# A nanobody against a KTSC domain-containing protein

Our target is a KTSC domain-containing protein from Verrucomicrobiota: MPRAIGWNKRDPELGKLKIEARIFGNKLTFHRQAGRFEQWEEFTPDEEDWDTVNELAENKFQRGKVQAQHLKIIQARGRKF

Our starting nanobody, numbered sequentially like the target, is: EVQLVESGGGVVQPGGSLRLSCAASGFTSSLIYLYWYRQAAGIERELIASIHRSGGASYVDSVKGRFTISRDNSENTMYLQMNSLRAEDTGLYYCAADEISDDPDDDPDYWGQGTLVTVSS

A model of the two together, with the target as the first chain:
């Protein structure tokens, strides 16, 4: 199972940003890449990012592509349950 | 099938205002982003404003403070309030939309046909 959930964000100023929500162990981190071959940088997600990742994670869970443990971590915004 | 229909374009004087509308139909409530693009003659289409379904909005520098994007999720309608219009704002204005997807294309999923805005003295 992939340990990352990715999407694109189209920003009028920054252009297309590739975003990944990554889970290693039980740690959830967010990374963005401003262009092909650019370095990934960790960033703090805003409310848009949380809304997006929660729906993506739920959709993937319903298709059997995300484990229930990972869905719970994302729904809790990385807090332990 | 998803359809986007723009309206509200027209001819205005410099310094004037227009409000564009984009009505979305034939879809579920999964449109995560709505956009306004504009295209002046001989130039590539430019993303000028975006709005997330949660209400977060972003703008290109050239329209900040003059244009306001908004959306009514209950009506699946997006608006662009354009104030202090300038000749350089003349162009064809398109609404566009993305559904939520973990495999998005380079371009938005859906496009309208465009509405013409002409700013002339």

Every structure and outcome here is a computed prediction, with no experiment behind it.

## The target's acidic helix and Arg10

We begin with the binder mutation His52Val, in CDR2. The histidine rests against target Glu48 and Asp51, and hydrogen-bonds to Thr52 and the Glu48 backbone. Predicted affinity declines from our baseline, the starting design. No reliable pose emerges, perhaps because valine cannot make those bonds.

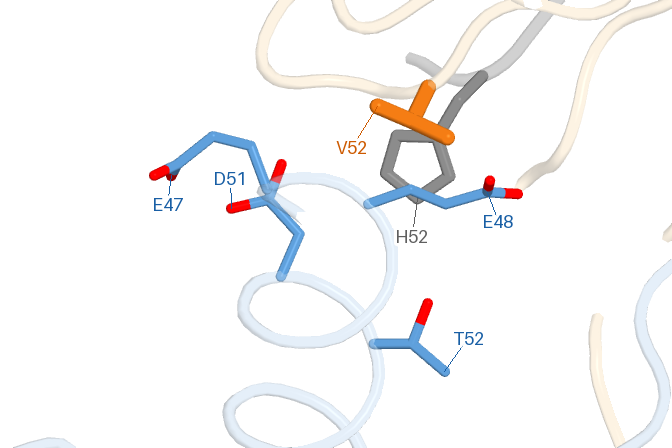
His52Val, with the old side chain gray, the new one orange, and target Glu47, Glu48, Asp51 and Thr52 blue. Here and below, any dashes link polar atoms that lie close in one sampled model; the text follows the consensus of the predictions, so the two can differ.

Next come Tyr35Arg in CDR1 and Asp107Glu in CDR3. The tyrosine's ring and the aspartate's backbone both meet target Arg10. We expect this pair to weaken the complex. The pose is uncertain, though putting arginine beside arginine may cause repulsion.

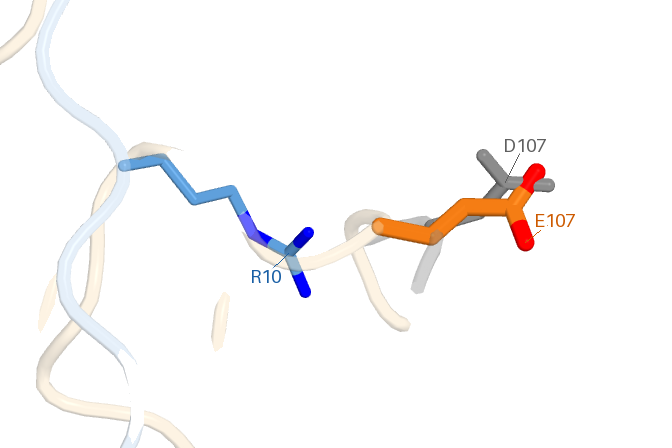
Asp107Glu beside target Arg10.

Pro108Trp replaces a CDR3 proline lying against target Arg10. When we introduce it, modelled binding improves, giving a new baseline. The tryptophan itself makes no steady target contact, so its effect is probably indirect. The pose shifts: some CDR3 contacts go, while binder Ser30 reaches target Glu55, binder Tyr33 meets target Lys9, and binder Tyr35 hydrogen-bonds to the backbone of target Arg10.

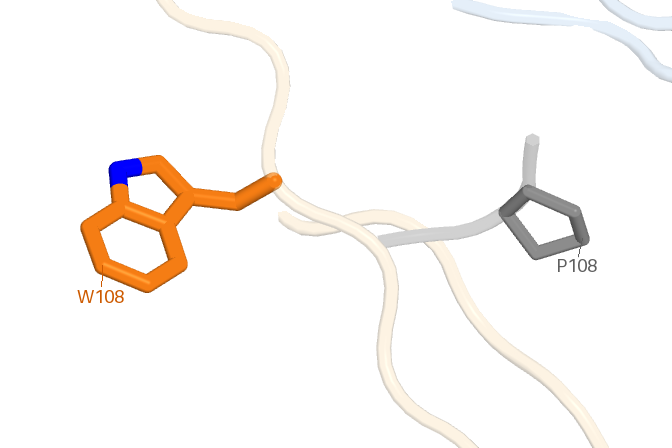
Pro108Trp, with no target residue near enough to draw.

Now take Ile100Leu, where the CDR3 isoleucine touches target Trp7 and Leu56. For predicted binding, this is detrimental. Leucine keeps only Leu56, and in a shifted pose binder Tyr33 and Tyr37 lose hydrogen bonds. Isoleucine's branching may fit this arrangement better.

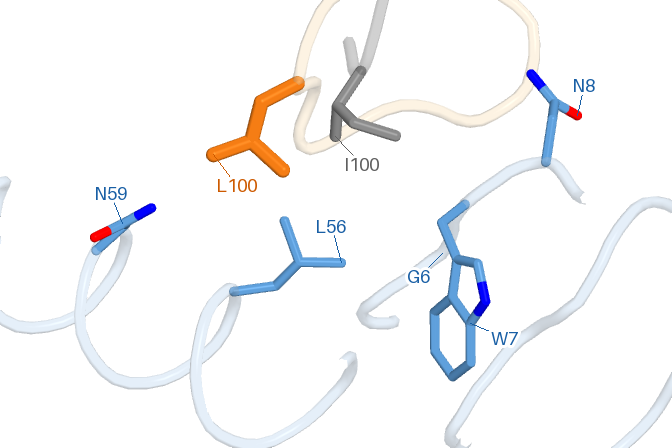
Ile100Leu near target Trp7, Asn8 and Leu56.

## CDR1 and CDR2

This round combines Arg53Lys and Ser54Thr. The arginine forms a salt bridge with target Glu55, while the serine grazes Glu48 and Asp51. Predicted affinity shows no real departure from the baseline, which we keep. Lysine bridges to target Asp51 and Glu55, and threonine touches Asp51, so either positive side chain may serve.

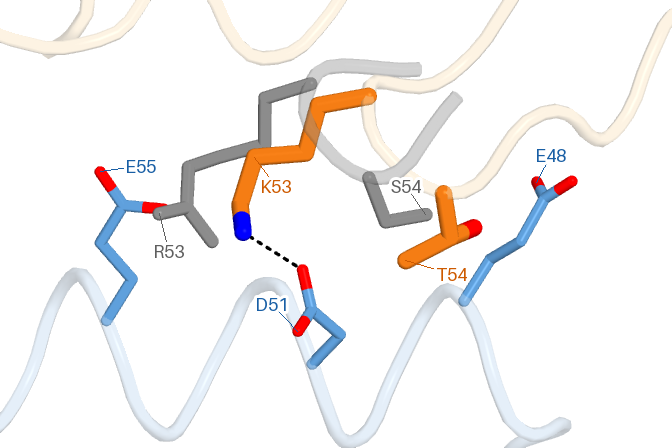
Arg53Lys and Ser54Thr with target Glu48, Asp51 and Glu55.

Consider His52Lys with Pro104Thr. The histidine bonds to target Glu48 and Thr52, and the CDR3 proline's backbone to target Lys18. These mutations are expected to weaken the complex. We get no dependable pose; possibly flexible lysine cannot reproduce the ring's bonding geometry.

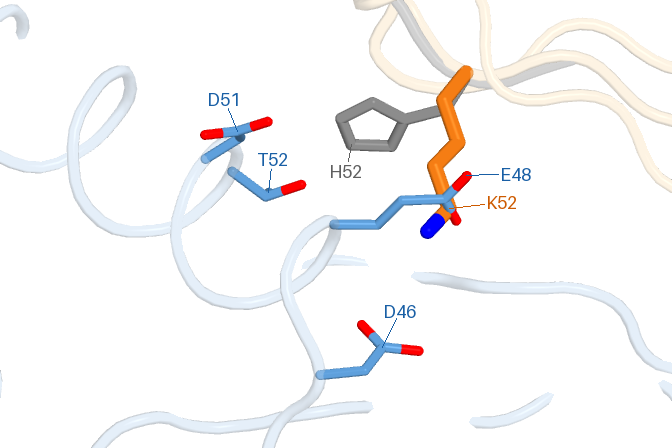
His52Lys near target Glu48, Asp51 and Thr52.

Tyr33Lys and Pro104Glu change that same proline and a CDR1 tyrosine, which lies against target Lys9 and hydrogen-bonds to Glu48. When both enter the baseline, modelled binding is greatly weakened. The placement is unresolved, but swapping an aromatic ring for a positive charge beside Lys9 could be costly.

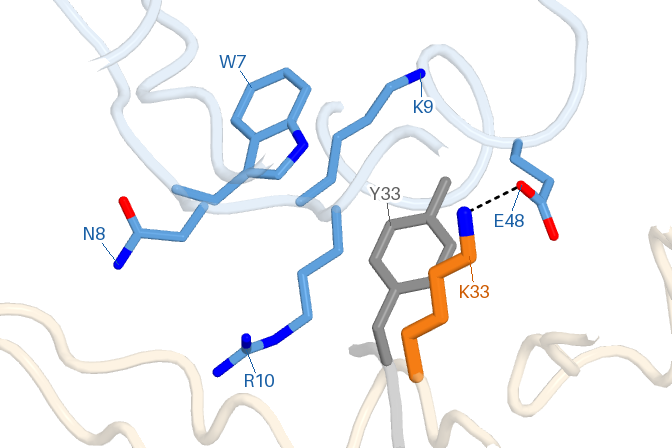
Tyr33Lys with target Lys9, Arg10 and Glu48.

What about Tyr35Phe with Ser54Asn? The tyrosine leans on target Arg10 and bonds to its backbone; the serine skims target Glu48 and Asp51. As far as predicted binding goes, the pair is severely detrimental. No convincing pose appears. I suspect the missing tyrosine hydroxyl, although we cannot separate the mutations.

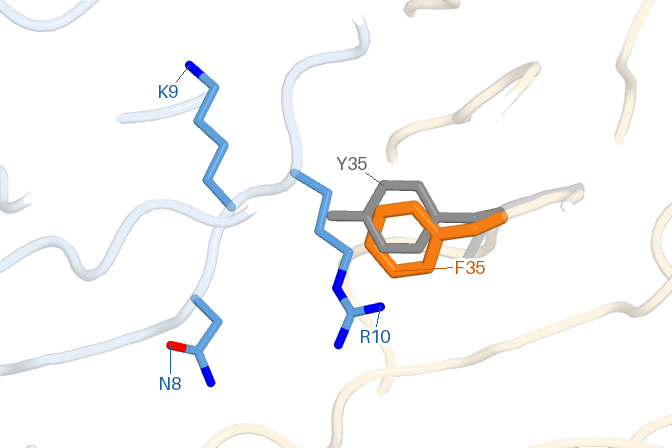
Tyr35Phe beside target Asn8, Lys9 and Arg10.

His52Asp and Arg53Lys alter neighbors that together hold target Glu48, Thr52 and Glu55. Predicted affinity falls far below the baseline, with no trustworthy pose. Since the lysine is tolerated in an earlier pairing, the likelier problem is aspartate facing an acidic helix.

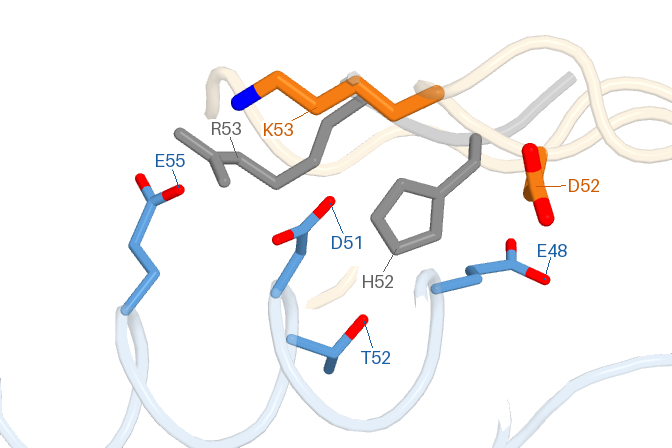
His52Asp and Arg53Lys with target Glu48, Asp51, Thr52 and Glu55.

We turn to Ile32Asn in CDR1 and Gly56Arg in CDR2. The isoleucine sits against target Thr52, and the glycine hardly reaches Glu48. The pair is expected to strengthen the complex, and becomes our baseline. In a shifted pose, asparagine hydrogen-bonds to Thr52, while arginine lies along target Glu47 and Glu48 and bridges to Asp51. Both plausibly suit this polar surface, and either could be responsible.

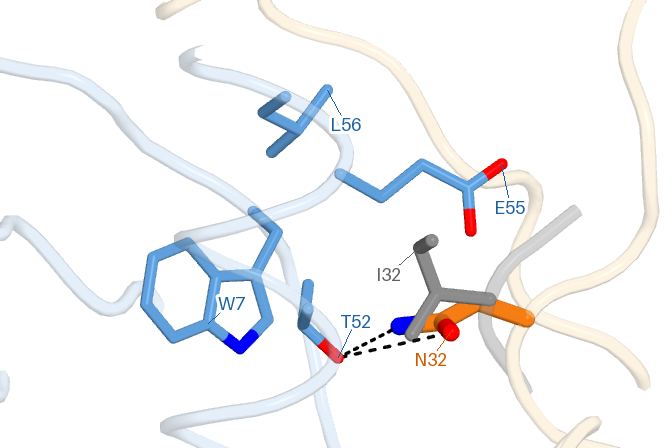
Ile32Asn near target Trp7, Thr52, Glu55 and Leu56.

## CDR3 and CDR2 along the helix and strands

Ile100Leu returns, now with Asp105Ser. Here the isoleucine contacts target Glu55 and Leu56, and the aspartate brushes target Lys18. When we add both, modelled binding improves, and we carry them forward. The contacts are essentially the same and do not explain why. Leucine alone fares worse in the earlier baseline, so the altered pose or the serine may matter.

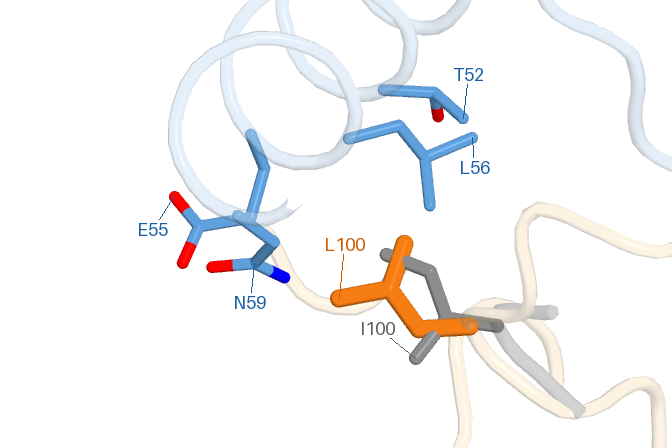
Ile100Leu beside target Thr52, Glu55, Leu56 and Asn59.

Next are His52Asn and Asp109Thr. The histidine engages target Glu48 and Thr52, while the aspartate forms salt bridges with target Arg10 and Lys16. For predicted binding, this is strongly detrimental. Without a credible pose, we can only infer that losing the ring, the charge or both removes an anchor.

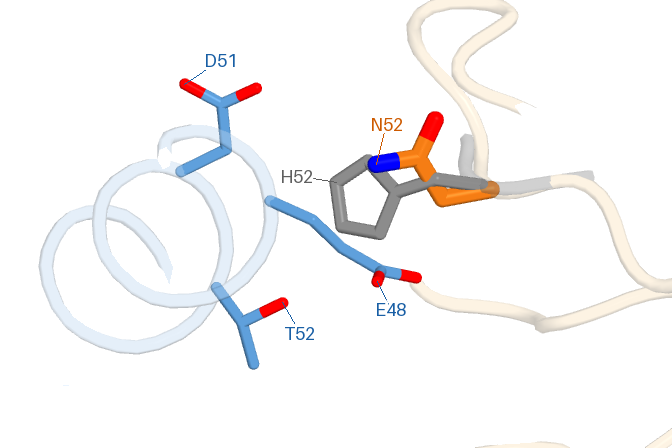
His52Asn facing target Glu48, Asp51 and Thr52.

Arg56Lys changes the arginine lying along target Glu47 and Glu48. Predicted affinity stays about level, and the baseline stands. Lysine retains only Glu48, while binder His52 picks up target Asp51, suggesting the Glu47 contact is dispensable.

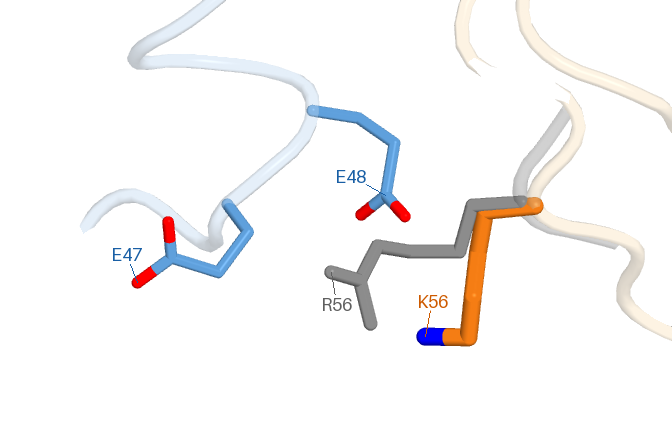
Arg56Lys beside target Glu47 and Glu48.

Now we have Ala96Arg with Asp109Ser. The alanine just brushes target Arg10; the aspartate pairs with Arg10 and Lys16. We expect a weaker complex. Serine hydrogen-bonds to Arg10, but the salt bridges disappear, the new arginine presses against that like charge, and binder Tyr37 loses hold of it. This patch appears to prefer a negative partner.

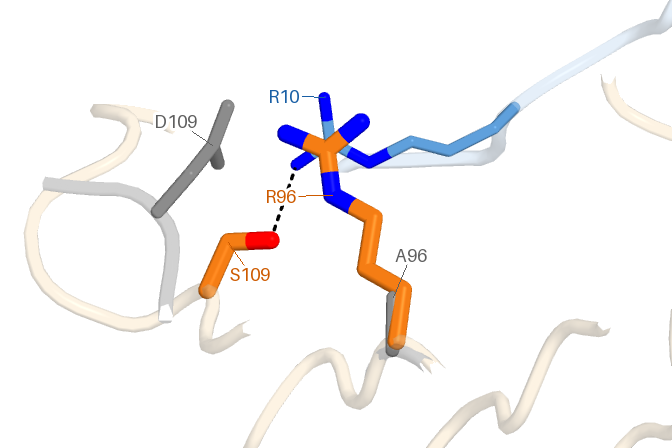
Ala96Arg and Asp109Ser around target Arg10.

Arg56His revisits the arginine against target Glu47 and Glu48. When it is introduced, modelled binding is essentially unchanged, so arginine stays. Histidine hydrogen-bonds to Glu48, and binder His52 and Arg53 gain contacts with target Asp51, possibly compensating for the shorter side chain.

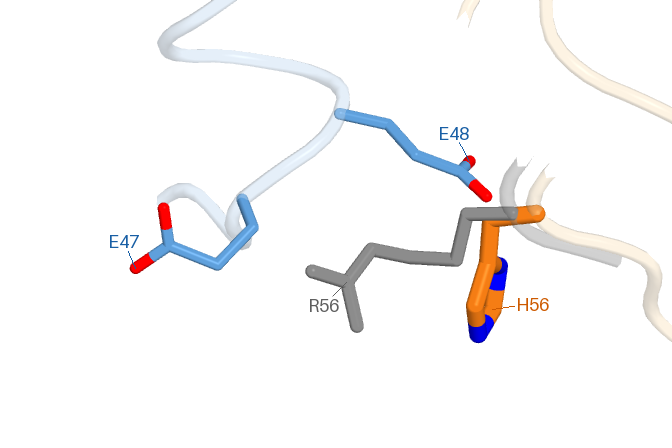
Arg56His with target Glu47 and Glu48.

Leu100Met replaces the leucine touching target Glu55 and Leu56. As far as predicted binding goes, it is neutral, and we keep leucine. Methionine holds both contacts and adds target Thr52, so it seems an adequate hydrophobic substitute.

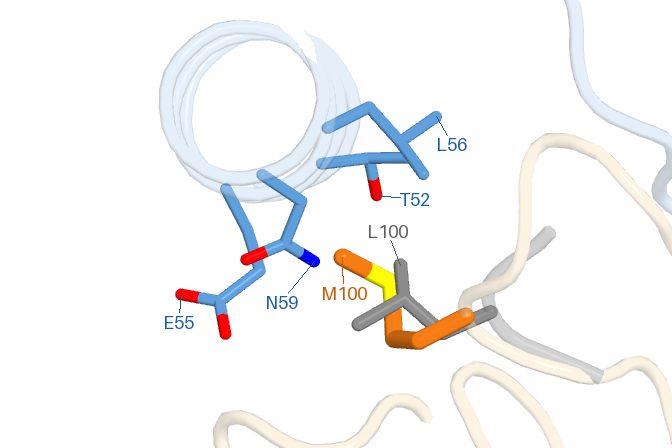
Leu100Met near target Thr52, Glu55, Leu56 and Asn59.

This round pairs Arg56Gly with Pro104Phe. The arginine covers target Glu47 and Glu48, and the proline now rests on target Gly6 and Trp7. Predicted affinity scarcely departs from the baseline, which remains. Both replacements make only glancing contact, but binder His52 and Arg53 again engage target Asp51, perhaps offsetting the losses.

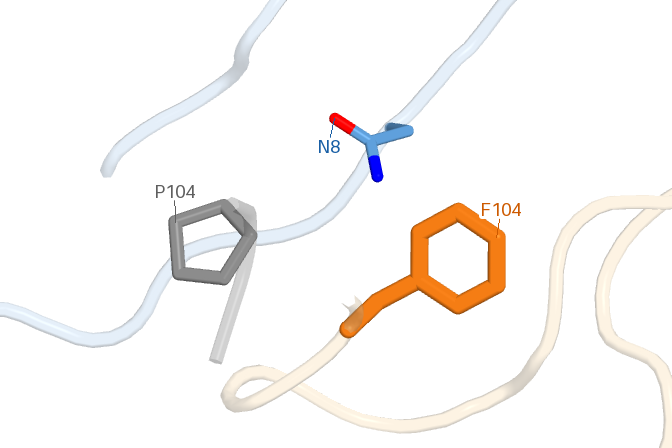
Pro104Phe beside target Asn8.

## The CDR1 tyrosines and the target's basic residues

Tyr35Asp changes the tyrosine that lies against target Arg10 and bonds to its backbone. It is expected to weaken the complex greatly. Aspartate does form a salt bridge with Arg10, but surrounding contacts rearrange, and binder Asn32 loses its bond to target Thr52. Opposite charge apparently cannot replace the ring and hydroxyl.

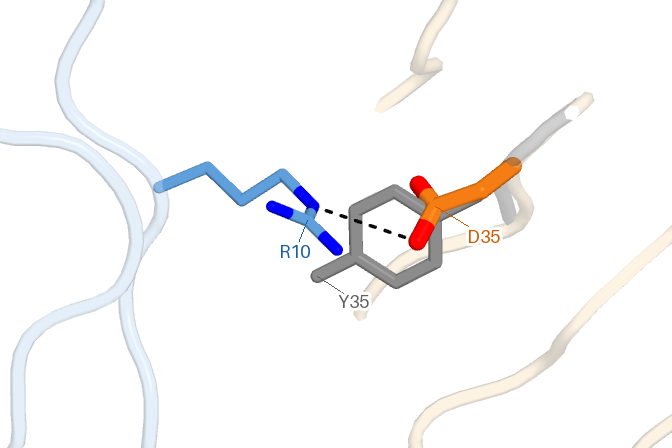
Tyr35Asp next to target Arg10.

Now consider Tyr33Asn with Asp102Gln. The tyrosine contacts target Lys9 and Glu48, and the CDR3 aspartate bridges to target Lys60 and Arg63. When we introduce them, modelled binding weakens. Asparagine still bonds to Glu48 and glutamine bonds to Lys60, but the ring's packing and the salt bridges are gone. Either loss could account for the decline.

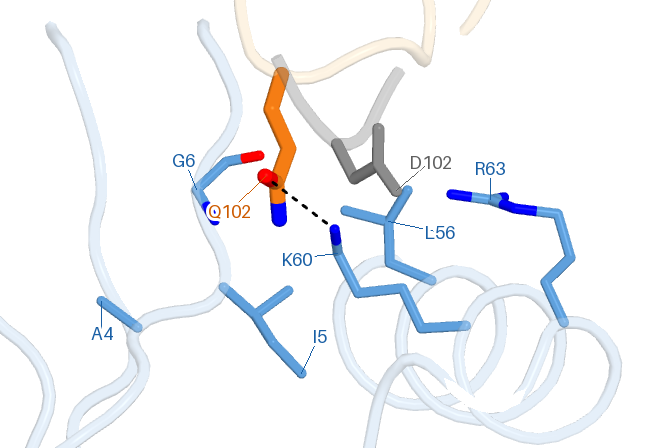
Asp102Gln near target Leu56, Lys60 and Arg63.

## The whole interface

Our best design carries Ile32Asn, Gly56Arg, Ile100Leu, Asp105Ser and Pro108Trp. It has a confidently modelled interface and is predicted to bind far better than the start.

Its sequence is: EVQLVESGGGVVQPGGSLRLSCAASGFTSSLNYLYWYRQAAGIERELIASIHRSGRASYVDSVKGRFTISRDNSENTMYLQMNSLRAEDTGLYYCAADELSDDPSDDWDYWGQGTLVTVSS

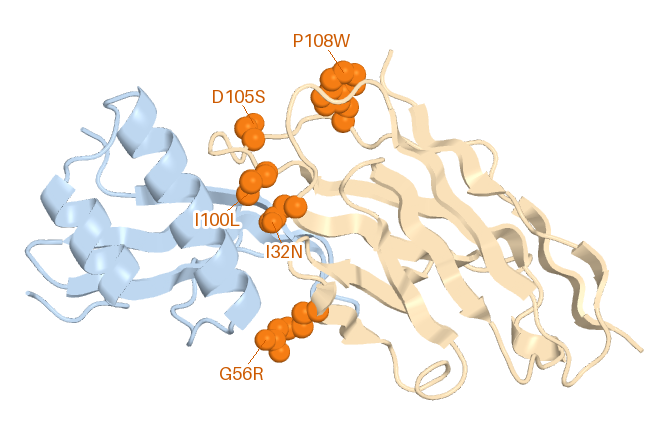
The final complex, with the target pale blue, the binder pale orange and the mutated side chains as orange spheres.

So what does this target want? Around its Arg10, the predictions favor aromatic packing, hydrogen bonds and negative charge, supplied by binder Tyr35, Tyr37, Asp98 and Asp109. Along its helix, they favor binder Tyr33 and His52, a positive residue at 53, and a hydrophobic one such as leucine or methionine at 100. Binder Asn32 and Asp102 also appear well matched, though neither is tested alone. Binder Trp108 seems to help indirectly, while position 56 tolerates variety.

The predictions argue against replacing binder His52, Tyr33 or Tyr35, removing the acids that face the target's Arg10 or Lys60, or bringing like charges together. Much of that evidence comes from paired mutations, and as Ile100Leu reminds us, a mutation's predicted outcome can depend on the changes around it.